# Nanobody substitutions at an acidic site on a DUF695 protein

The target is a DUF695 domain-containing protein from Bacteroidota. Its site is mostly helical and strongly acidic, with hydrophobic side chains lying among the glutamates and aspartates.

Target sequence: MEELYVNREIRETLIDLAVENKTITFSRLNTGSDTGYNFQIPSDRDEFYEDLEAISLSEVKNGRPPLSSLVVYKGGSSSKPILEGFYDMCEELYDLSPETTKPNSKFLKSLQLKCHEYWKITDNFREFGPKNR

Starting nanobody sequence: QVQLVESGGGLVQPGGSLRLSCVDSRSLVDRLVPNWYRQAPGKERELVAALTVTDRINYADSVKGRFTISRDNAKNTVYLQMRDLKPEDTAVYYCNLYSLLIRKGSPWGQGTQVTVSS

Predicted complex (target, then binder):
């Protein structure tokens, strides 16, 4: 099995939030995961978003819901470019048409719900979640 | 810092073959969209091939049937196998990793020169 390098601090933070029925903003996730990225520097933001994309791709390839669905802008805007890119990612991963994903906040909320439901199942958390909880 | 390094270019006769390589130091080649572009003298950079994260492939019409994109995740490497090369394939070839989430490609490297001449 090929090893995929993902940012474990970001991933574990998102899993904890999934269990707690919570979402988080991009900036709070960055700070709360102690990544060291400075969001005022565009290249640091890009690297953060690439780390987040890699996490969601790894989860979906392993049959788990995309954790990046839990990351939102303050105020919940569905039209900002990063959120549009989330729909592009989902269209690719699930082979969906844009009519299924855009502009559809119900689609985003359904994936958030899948994250909350998946990670509250004790066996899933034990097997695939943080090991020191 | 530099994330992608292209290699494998050279001078080849029409009908020949070359295999280009692109090494990714961040190990994201299987989680982002690896692609190859080329830029001929006096022309804009154009997409040649893209290999999506679900193994779907998109080729430019001009290279279909002659070029094959592939990857080796254990080596963090993307390949472009070029066969039946033609003078119009002469260009600098660049690889790129495209992020779906941010709708943006990685910074461009120096590329690798392919020259097809009789």
């Amino acid at each position: 099995m090929e090893e995929l390098y993902v940012n474990r601090e970001i991933r574990e933070t998102l899993i904890d939030l999934a269990v707690e029925n919570k979402t988080i903003t991009f900036s709070r996730l960055n700070t709360g995961s102690d990544t060291g990225y400075n969001f005022q520097i565009p290249s640091d933001r890009d690297e953060f978003y690439e780390d987040l994309e890699a996490i969601s791709l790894s989860e979906v390839k392993n049959g788990r819901p995309p954790l990046s669905s839990l990351v939102v802008y303050k105020g919940g805007s569905s039209s900002k470019p990063i959120l549009e890119g989330f729909y592009d990612m989902c269209e690719e991963l699930y082979d969906l048409s844009p009519e299924t994903t855009k502009p559809n906040s119900k689609f985003l909320k359904s994936l958030q719900l899948k994250c909350h439901e998946y990670w509250k199942i004790t066996d899933n958390f034990r097997e695939f979640g943080p090991k020191n909880r | 810092q530099v994330q992608l390094v292209e290699s494998g270019g050279g001078l080849v006769q029409p009908g020949g073959s070359l295999r280009l390589s692109c090494v990714d130091s961040r190990s994201l080649v299987d989680r982002l969209v690896p692609n190859w572009y080329r830029q001929a003298p006096g022309k804009e950079r154009e997409l040649v091939a893209a290999l999506t994260v679900t193994d779907r492939i998109n080729y430019a019409d001009s290279v279909k049937g002659r070029f094959t994109i592939s990857r080796d995740n254990a080596k963090n490497t993307v390949y472009l196998q070029m066969r039946d090369l033609k003078p119009e394939d002469t260009a600098v070839y660049y690889c790129n990793l495209y992020s779906l989430l941010i709708r943006k490609g990685s910074p461009w490297g120096q590329g690798t020169q392919v020259t097809v001449s009789s």

Everything said here about binding comes from computed structures and outcomes, with nothing measured. Numbering runs sequentially along each chain and follows no antibody scheme.

At the start, the nanobody's CDR1 reaches target Y5, E50 and A54, CDR2 gathers around target E92, and CDR3 spans target D46, E53, F86 and D88. Each step makes one substitution in the parent, the best nanobody so far, and is judged against it.

## 1. L101G

Replacing L101 in CDR3 with glycine leaves predicted binding about the same. The leucine rests against target L52, E53 and F86. Glycine gives that up, but keeps the backbone hydrogen bond to target E53 and adds main-chain bonds to target E84 and G85, which may compensate. The parent keeps its leucine.

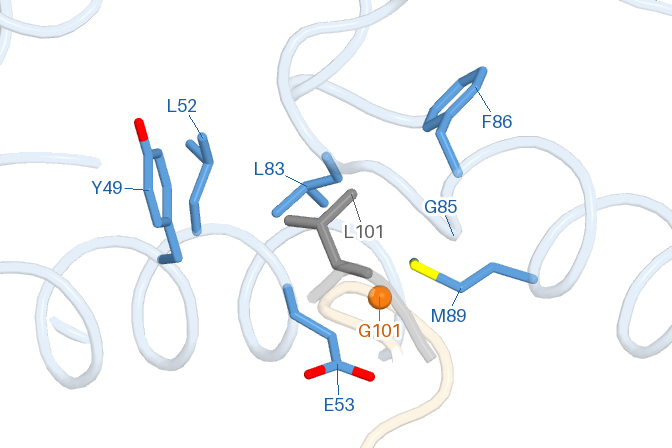
L101G, with the old side chain in gray, the new residue in orange and target residues, including L52, E53, G85 and F86, in blue. Each close-up shows one of several predicted models, with close polar atoms joined by dashes; the discussion ignores those that don't recur across predictions.

## 2. R56F

Predicted binding is weaker with phenylalanine in place of R56 in CDR2. The arginine forms a salt bridge with target E92, which a neutral ring cannot do. That is the likely cost, though the variant's pose is too uncertain to show it. Arginine stays.

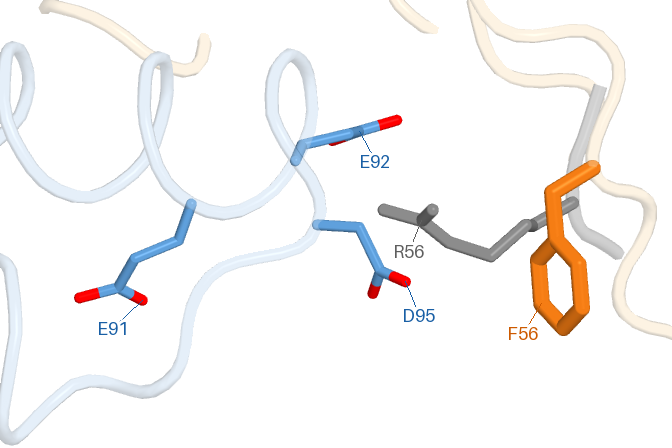
R56F beside target E91, E92 and D95.

## 3. L101N

Asparagine at CDR3 position 101 makes predicted binding much weaker, and no reliable pose emerges. Since glycine is tolerated, losing leucine's contacts with target L52 and F86 cannot be the whole explanation. More likely, a polar amide is costly to bury among those hydrophobic residues.

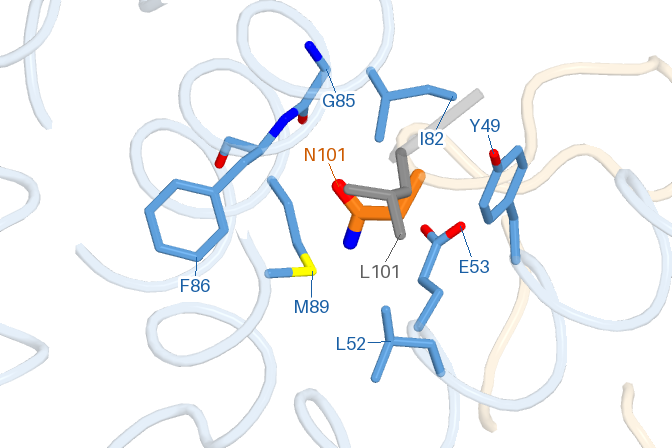
L101N laid onto the parent's pose, near target Y49, L52, E53 and F86.

## 4. R103W

With tryptophan replacing R103 in CDR3, predicted binding is far weaker. The arginine lies along target E84 and pairs with the carboxylates of target E84 and D88. The variant cannot be placed with confidence, but a bulky, uncharged indole seems a poor match for this acidic patch.

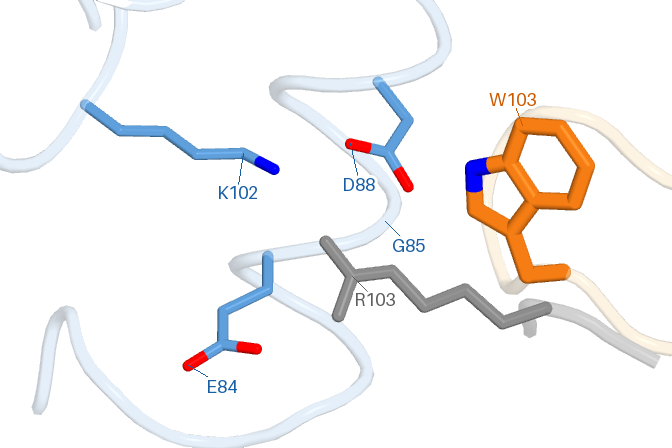
R103W laid onto the parent's pose, near target E84, G85 and D88.

## 5. I102M

Changing I102 in CDR3 to methionine gives stronger predicted binding. Isoleucine touches target D46 and Y49, and methionine keeps both while also reaching target E50. Its longer, unbranched chain may follow the helix surface more easily. I102M is carried forward in the new parent.

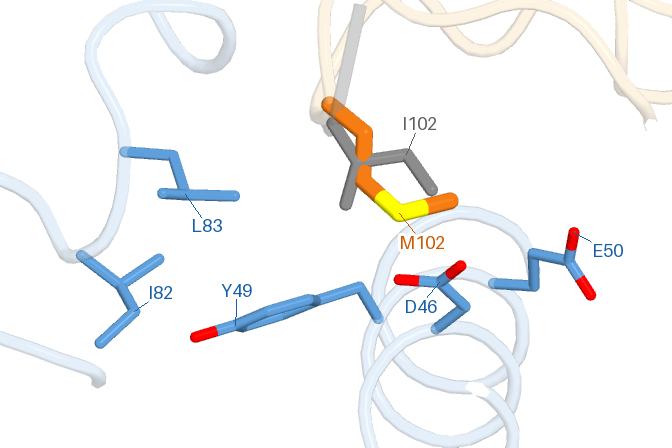
I102M with target D46, Y49 and E50.

## 6. S99Y

Tyrosine in place of S99 in CDR3 weakens predicted binding. Serine hydrogen-bonds to target E53, whereas tyrosine bonds to and leans on target E50. Other contacts shift too: binder L101 gains target M89, for example, while binder T54 loses its hydrogen bond to target E92. The ring may be nudging the nanobody out of position.

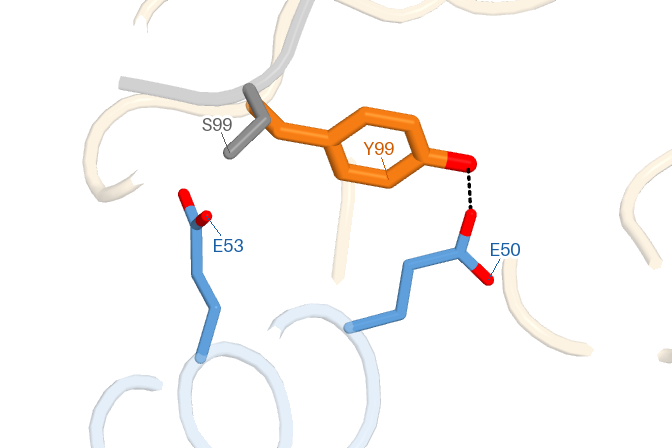
S99Y next to target E50 and E53.

## 7. S99H

Predicted binding is also weaker with histidine at position 99. It preserves the hydrogen bond to target E53 and presses against target E50 and E53, but binder L101 loses touch with target Y49. Taken with tyrosine, this suggests that small size matters here as well as hydrogen bonding. Serine stays.

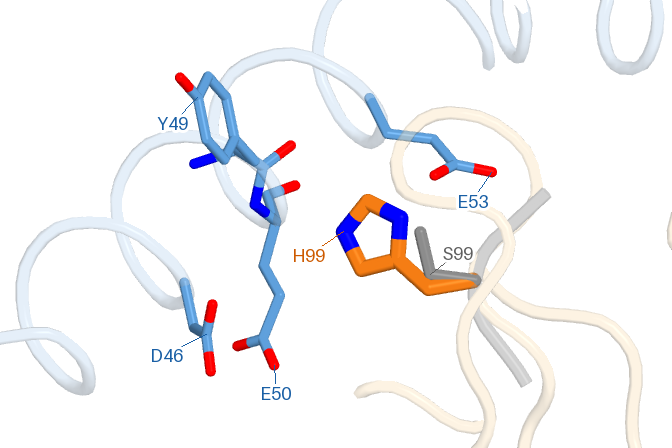
S99H among target D46, Y49, E50 and E53.

## 8. M102K

Substituting lysine for M102 in CDR3 leaves predicted binding much weaker. A positive charge looks attractive near target D46 and E50, but methionine also lies against the ring of target Y49, where a charge might be shielded from water at a cost. Without a dependable pose, that remains conjecture.

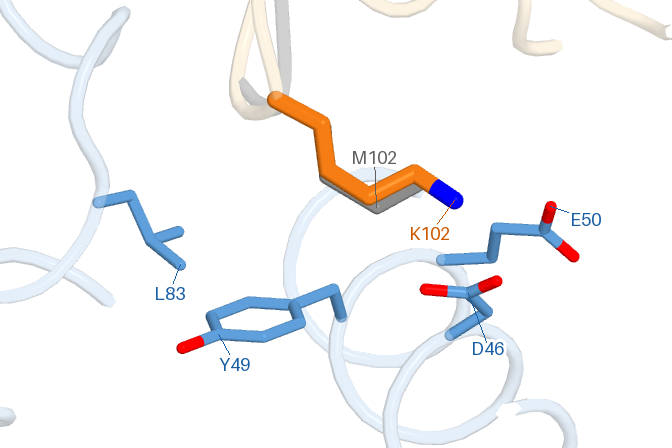
M102K near target D46, Y49 and E50.

## 9. L100G

Predicted binding becomes far weaker when L100 in CDR3 is cut back to glycine. The leucine sits against target M89 and E92 while its backbone hydrogen-bonds to target E53. The variant has no trustworthy placement. Removing the side chain probably sacrifices hydrophobic contact and loosens the loop.

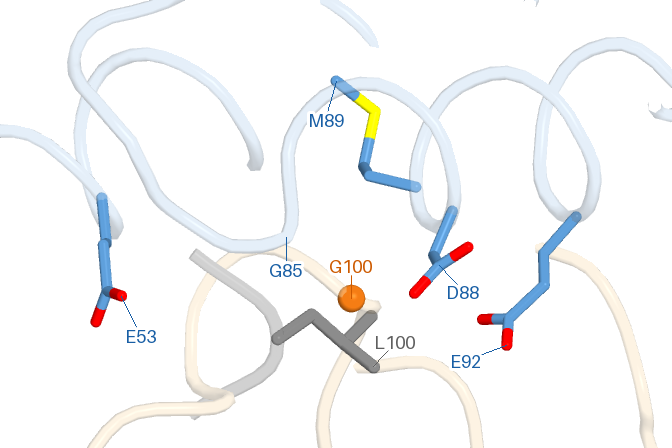
L100G with target E53, M89 and E92.

## 10. R26S

Serine at R26 in CDR1 gives much weaker predicted binding. In the parent, the arginine runs alongside target E47 and forms a salt bridge with target E50. Serine has neither the reach nor the charge, which plausibly explains the loss, although the variant's binding mode is unresolved.

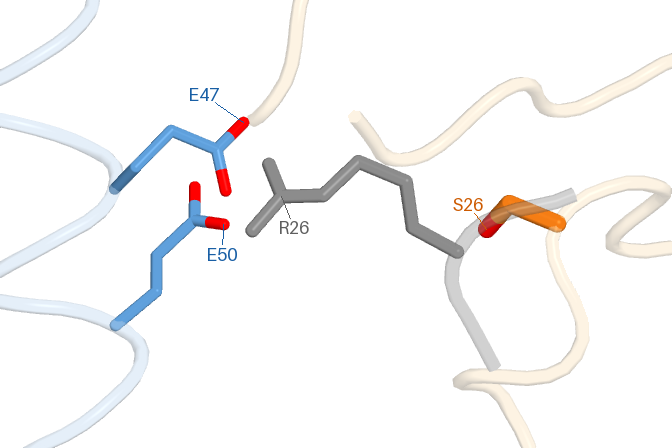
R26S beside target E47 and E50.

## 11. L32I

Exchanging L32 in CDR1 for isoleucine makes no real difference to predicted binding. Both isomers touch target E53. Binder L28, D30 and R31 pick up contacts with target V6, K61 and L4, respectively, but these bring no evident benefit, and the substitution is not kept.

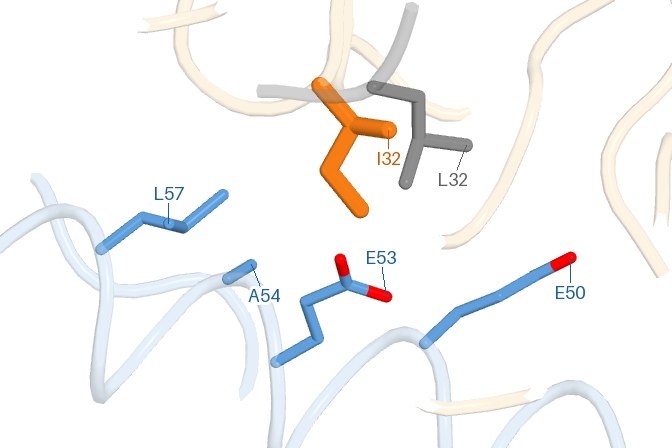
L32I near target E50, E53, A54 and L57.

## 12. M102N

Predicted binding holds roughly level with asparagine replacing M102 in CDR3. The amide hydrogen-bonds to target D46 and stays against target Y49, perhaps offsetting the lost contact with target E50. The position thus accepts a neutral polar residue, which points to charge or length as lysine's difficulty. Methionine remains in the parent.

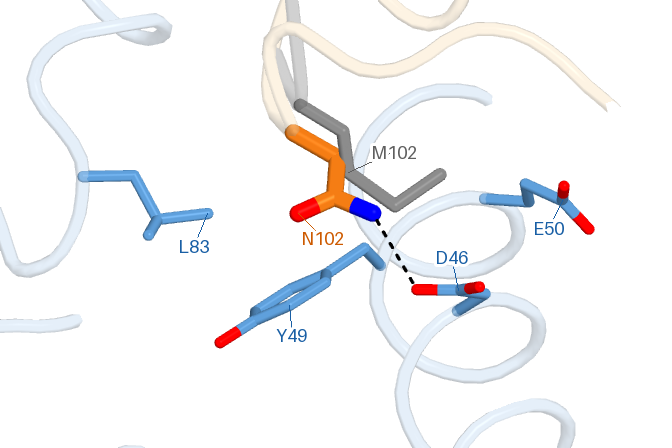
M102N with target D46, Y49 and E50.

## 13. P34S

Turning P34 in CDR1 into serine makes predicted binding much stronger. Neither residue makes a lasting contact with the target, so direct contacts do not explain it. Elsewhere, binder R56 gains a hydrogen bond to the backbone of target E92 and a contact with target D95, and binder L100 reaches target D88. Binder Q1 and V53 lose contacts with target E47 and E92, respectively.

Removing proline frees the backbone and restores an amide hydrogen, which may let the neighbouring loops settle better. P34S joins I102M in the parent.

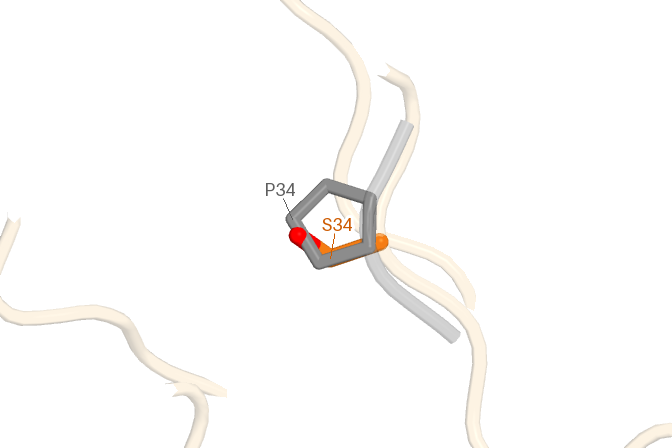
P34S, with no target residue close enough to be drawn.

## 14. L100E

Glutamate at L100 in CDR3 leaves predicted binding far weaker. The leucine now nestles among target D88, M89 and E92, so a carboxylate would probably meet repulsion while giving up hydrophobic contact. As with glycine, no convincing pose is found, and both results suggest a need for nonpolar bulk.

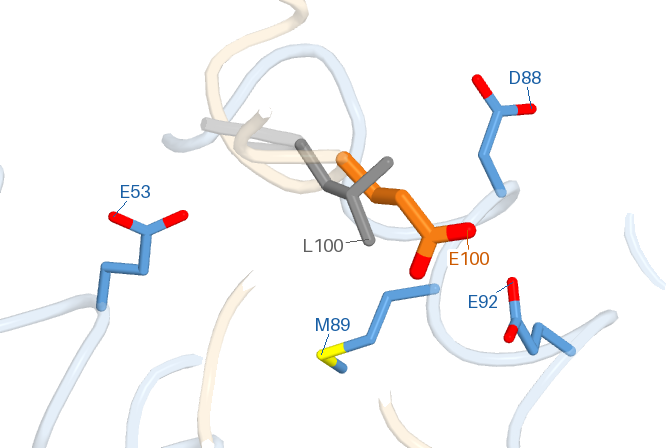
L100E among target E53, D88, M89 and E92.

## 15. R31M

Predicted binding is much weaker when methionine replaces R31 in CDR1. Arginine hydrogen-bonds to the backbone of target Y5 and touches target A54. Methionine's side chain cannot donate that bond and lies against target L57 instead. Binder R26 also loses contact with target E47, so CDR1 seems to lose an anchor that new CDR2 contacts with target E92 do not replace.

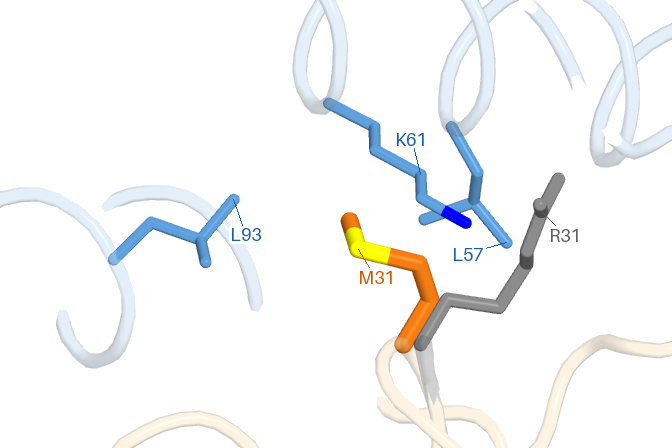
R31M, with the parent laid onto the new pose, near target L57, K61 and L93.

## 16. R56K

With lysine at R56 in CDR2, predicted binding is essentially unchanged. Lysine reproduces the salt bridges to target E92 and D95 and the hydrogen bond to the E92 backbone, losing only the close packing with D95. Set beside phenylalanine, this suggests that positive charge is what counts. The parent retains arginine.

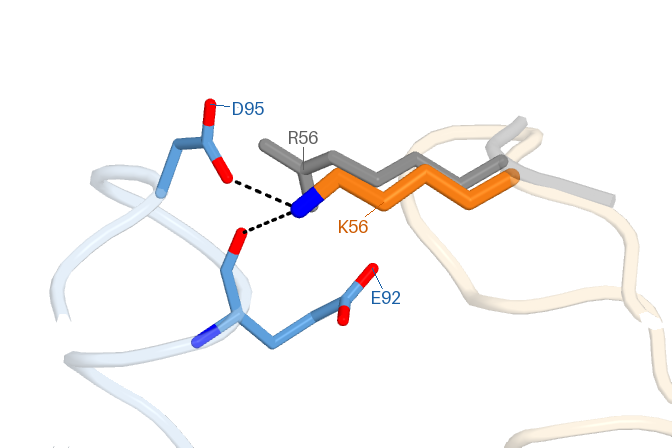
R56K beside target E92 and D95.

## 17. L101D

Aspartate in place of L101 in CDR3 makes predicted binding far weaker. In this parent the leucine is surrounded by target Y49, L52, E53, L83 and F86. The variant's pose is uncertain, but burying a negative charge next to target E53 should be costly. As with asparagine, a polar group here appears worse than no side chain at all.

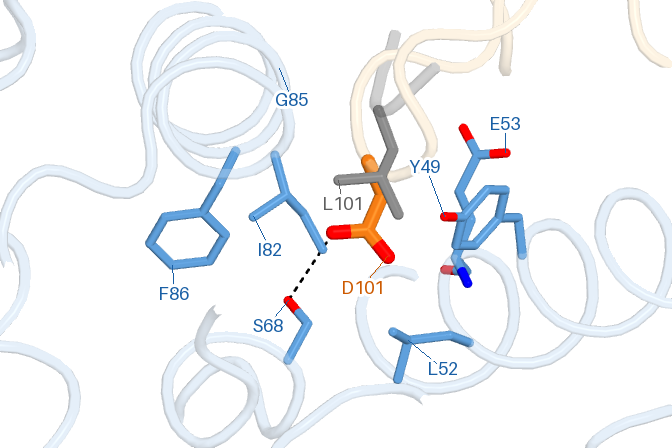
L101D with target Y49, L52, E53 and F86.

## 18. T54Y

Replacing T54 in CDR2 with tyrosine results in weaker predicted binding. Threonine hydrogen-bonds to target E92 and touches target E92 and L93. Tyrosine keeps the L93 contact and extends to target L57 and K61, but gives up the hydrogen bond, which the added surface apparently does not repay. Threonine stays.

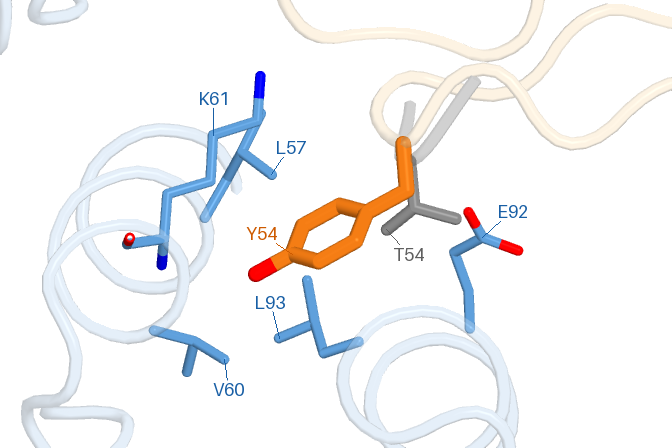
T54Y near target L57, K61, E92 and L93.

## The resulting design

The best design is the parent from step 13, carrying P34S and I102M. Its predicted binding is much stronger than that of the starting nanobody, and its interface is modelled with confidence.

Final sequence: QVQLVESGGGLVQPGGSLRLSCVDSRSLVDRLVSNWYRQAPGKERELVAALTVTDRINYADSVKGRFTISRDNAKNTVYLQMRDLKPEDTAVYYCNLYSLLMRKGSPWGQGTQVTVSS

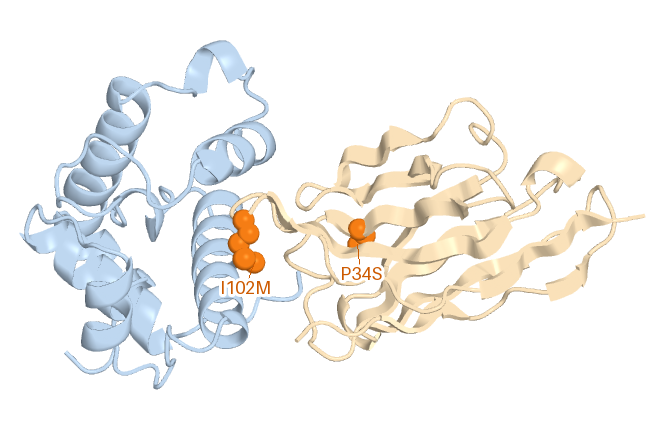
The final complex, with the target pale blue, the nanobody pale orange and the substituted side chains S34 and M102 as orange spheres.

## What this target wants from a binder

The predictions favor a nonpolar centre in CDR3, with binder L100 against target M89 and binder L101 among target Y49, L52 and F86, both offering backbone hydrogen bonds to target E53. Acidic residues are disfavored at both positions, as is asparagine at 101, and glycine is tolerated only at 101. Binder position 102 does best with neutral methionine or asparagine against target Y49.

Around that centre, the predictions favor long, basic side chains: binder R26 at target E47 and E50, binder R103 at target E84 and D88, and arginine or lysine at binder position 56 for target E92 and D95. Binder R31 adds a hydrogen bond to the backbone of target Y5. Removing these charges is best avoided, yet lysine at 102 shows that an acidic target does not reward positive charge everywhere.

Small hydroxyl residues are preferred to aromatic rings at binder positions 99 and 54, where they bond to target E53 and E92, respectively. Finally, the predictions strongly favor serine over proline at binder position 34, which makes no steady contact itself and may instead shape the loops that do.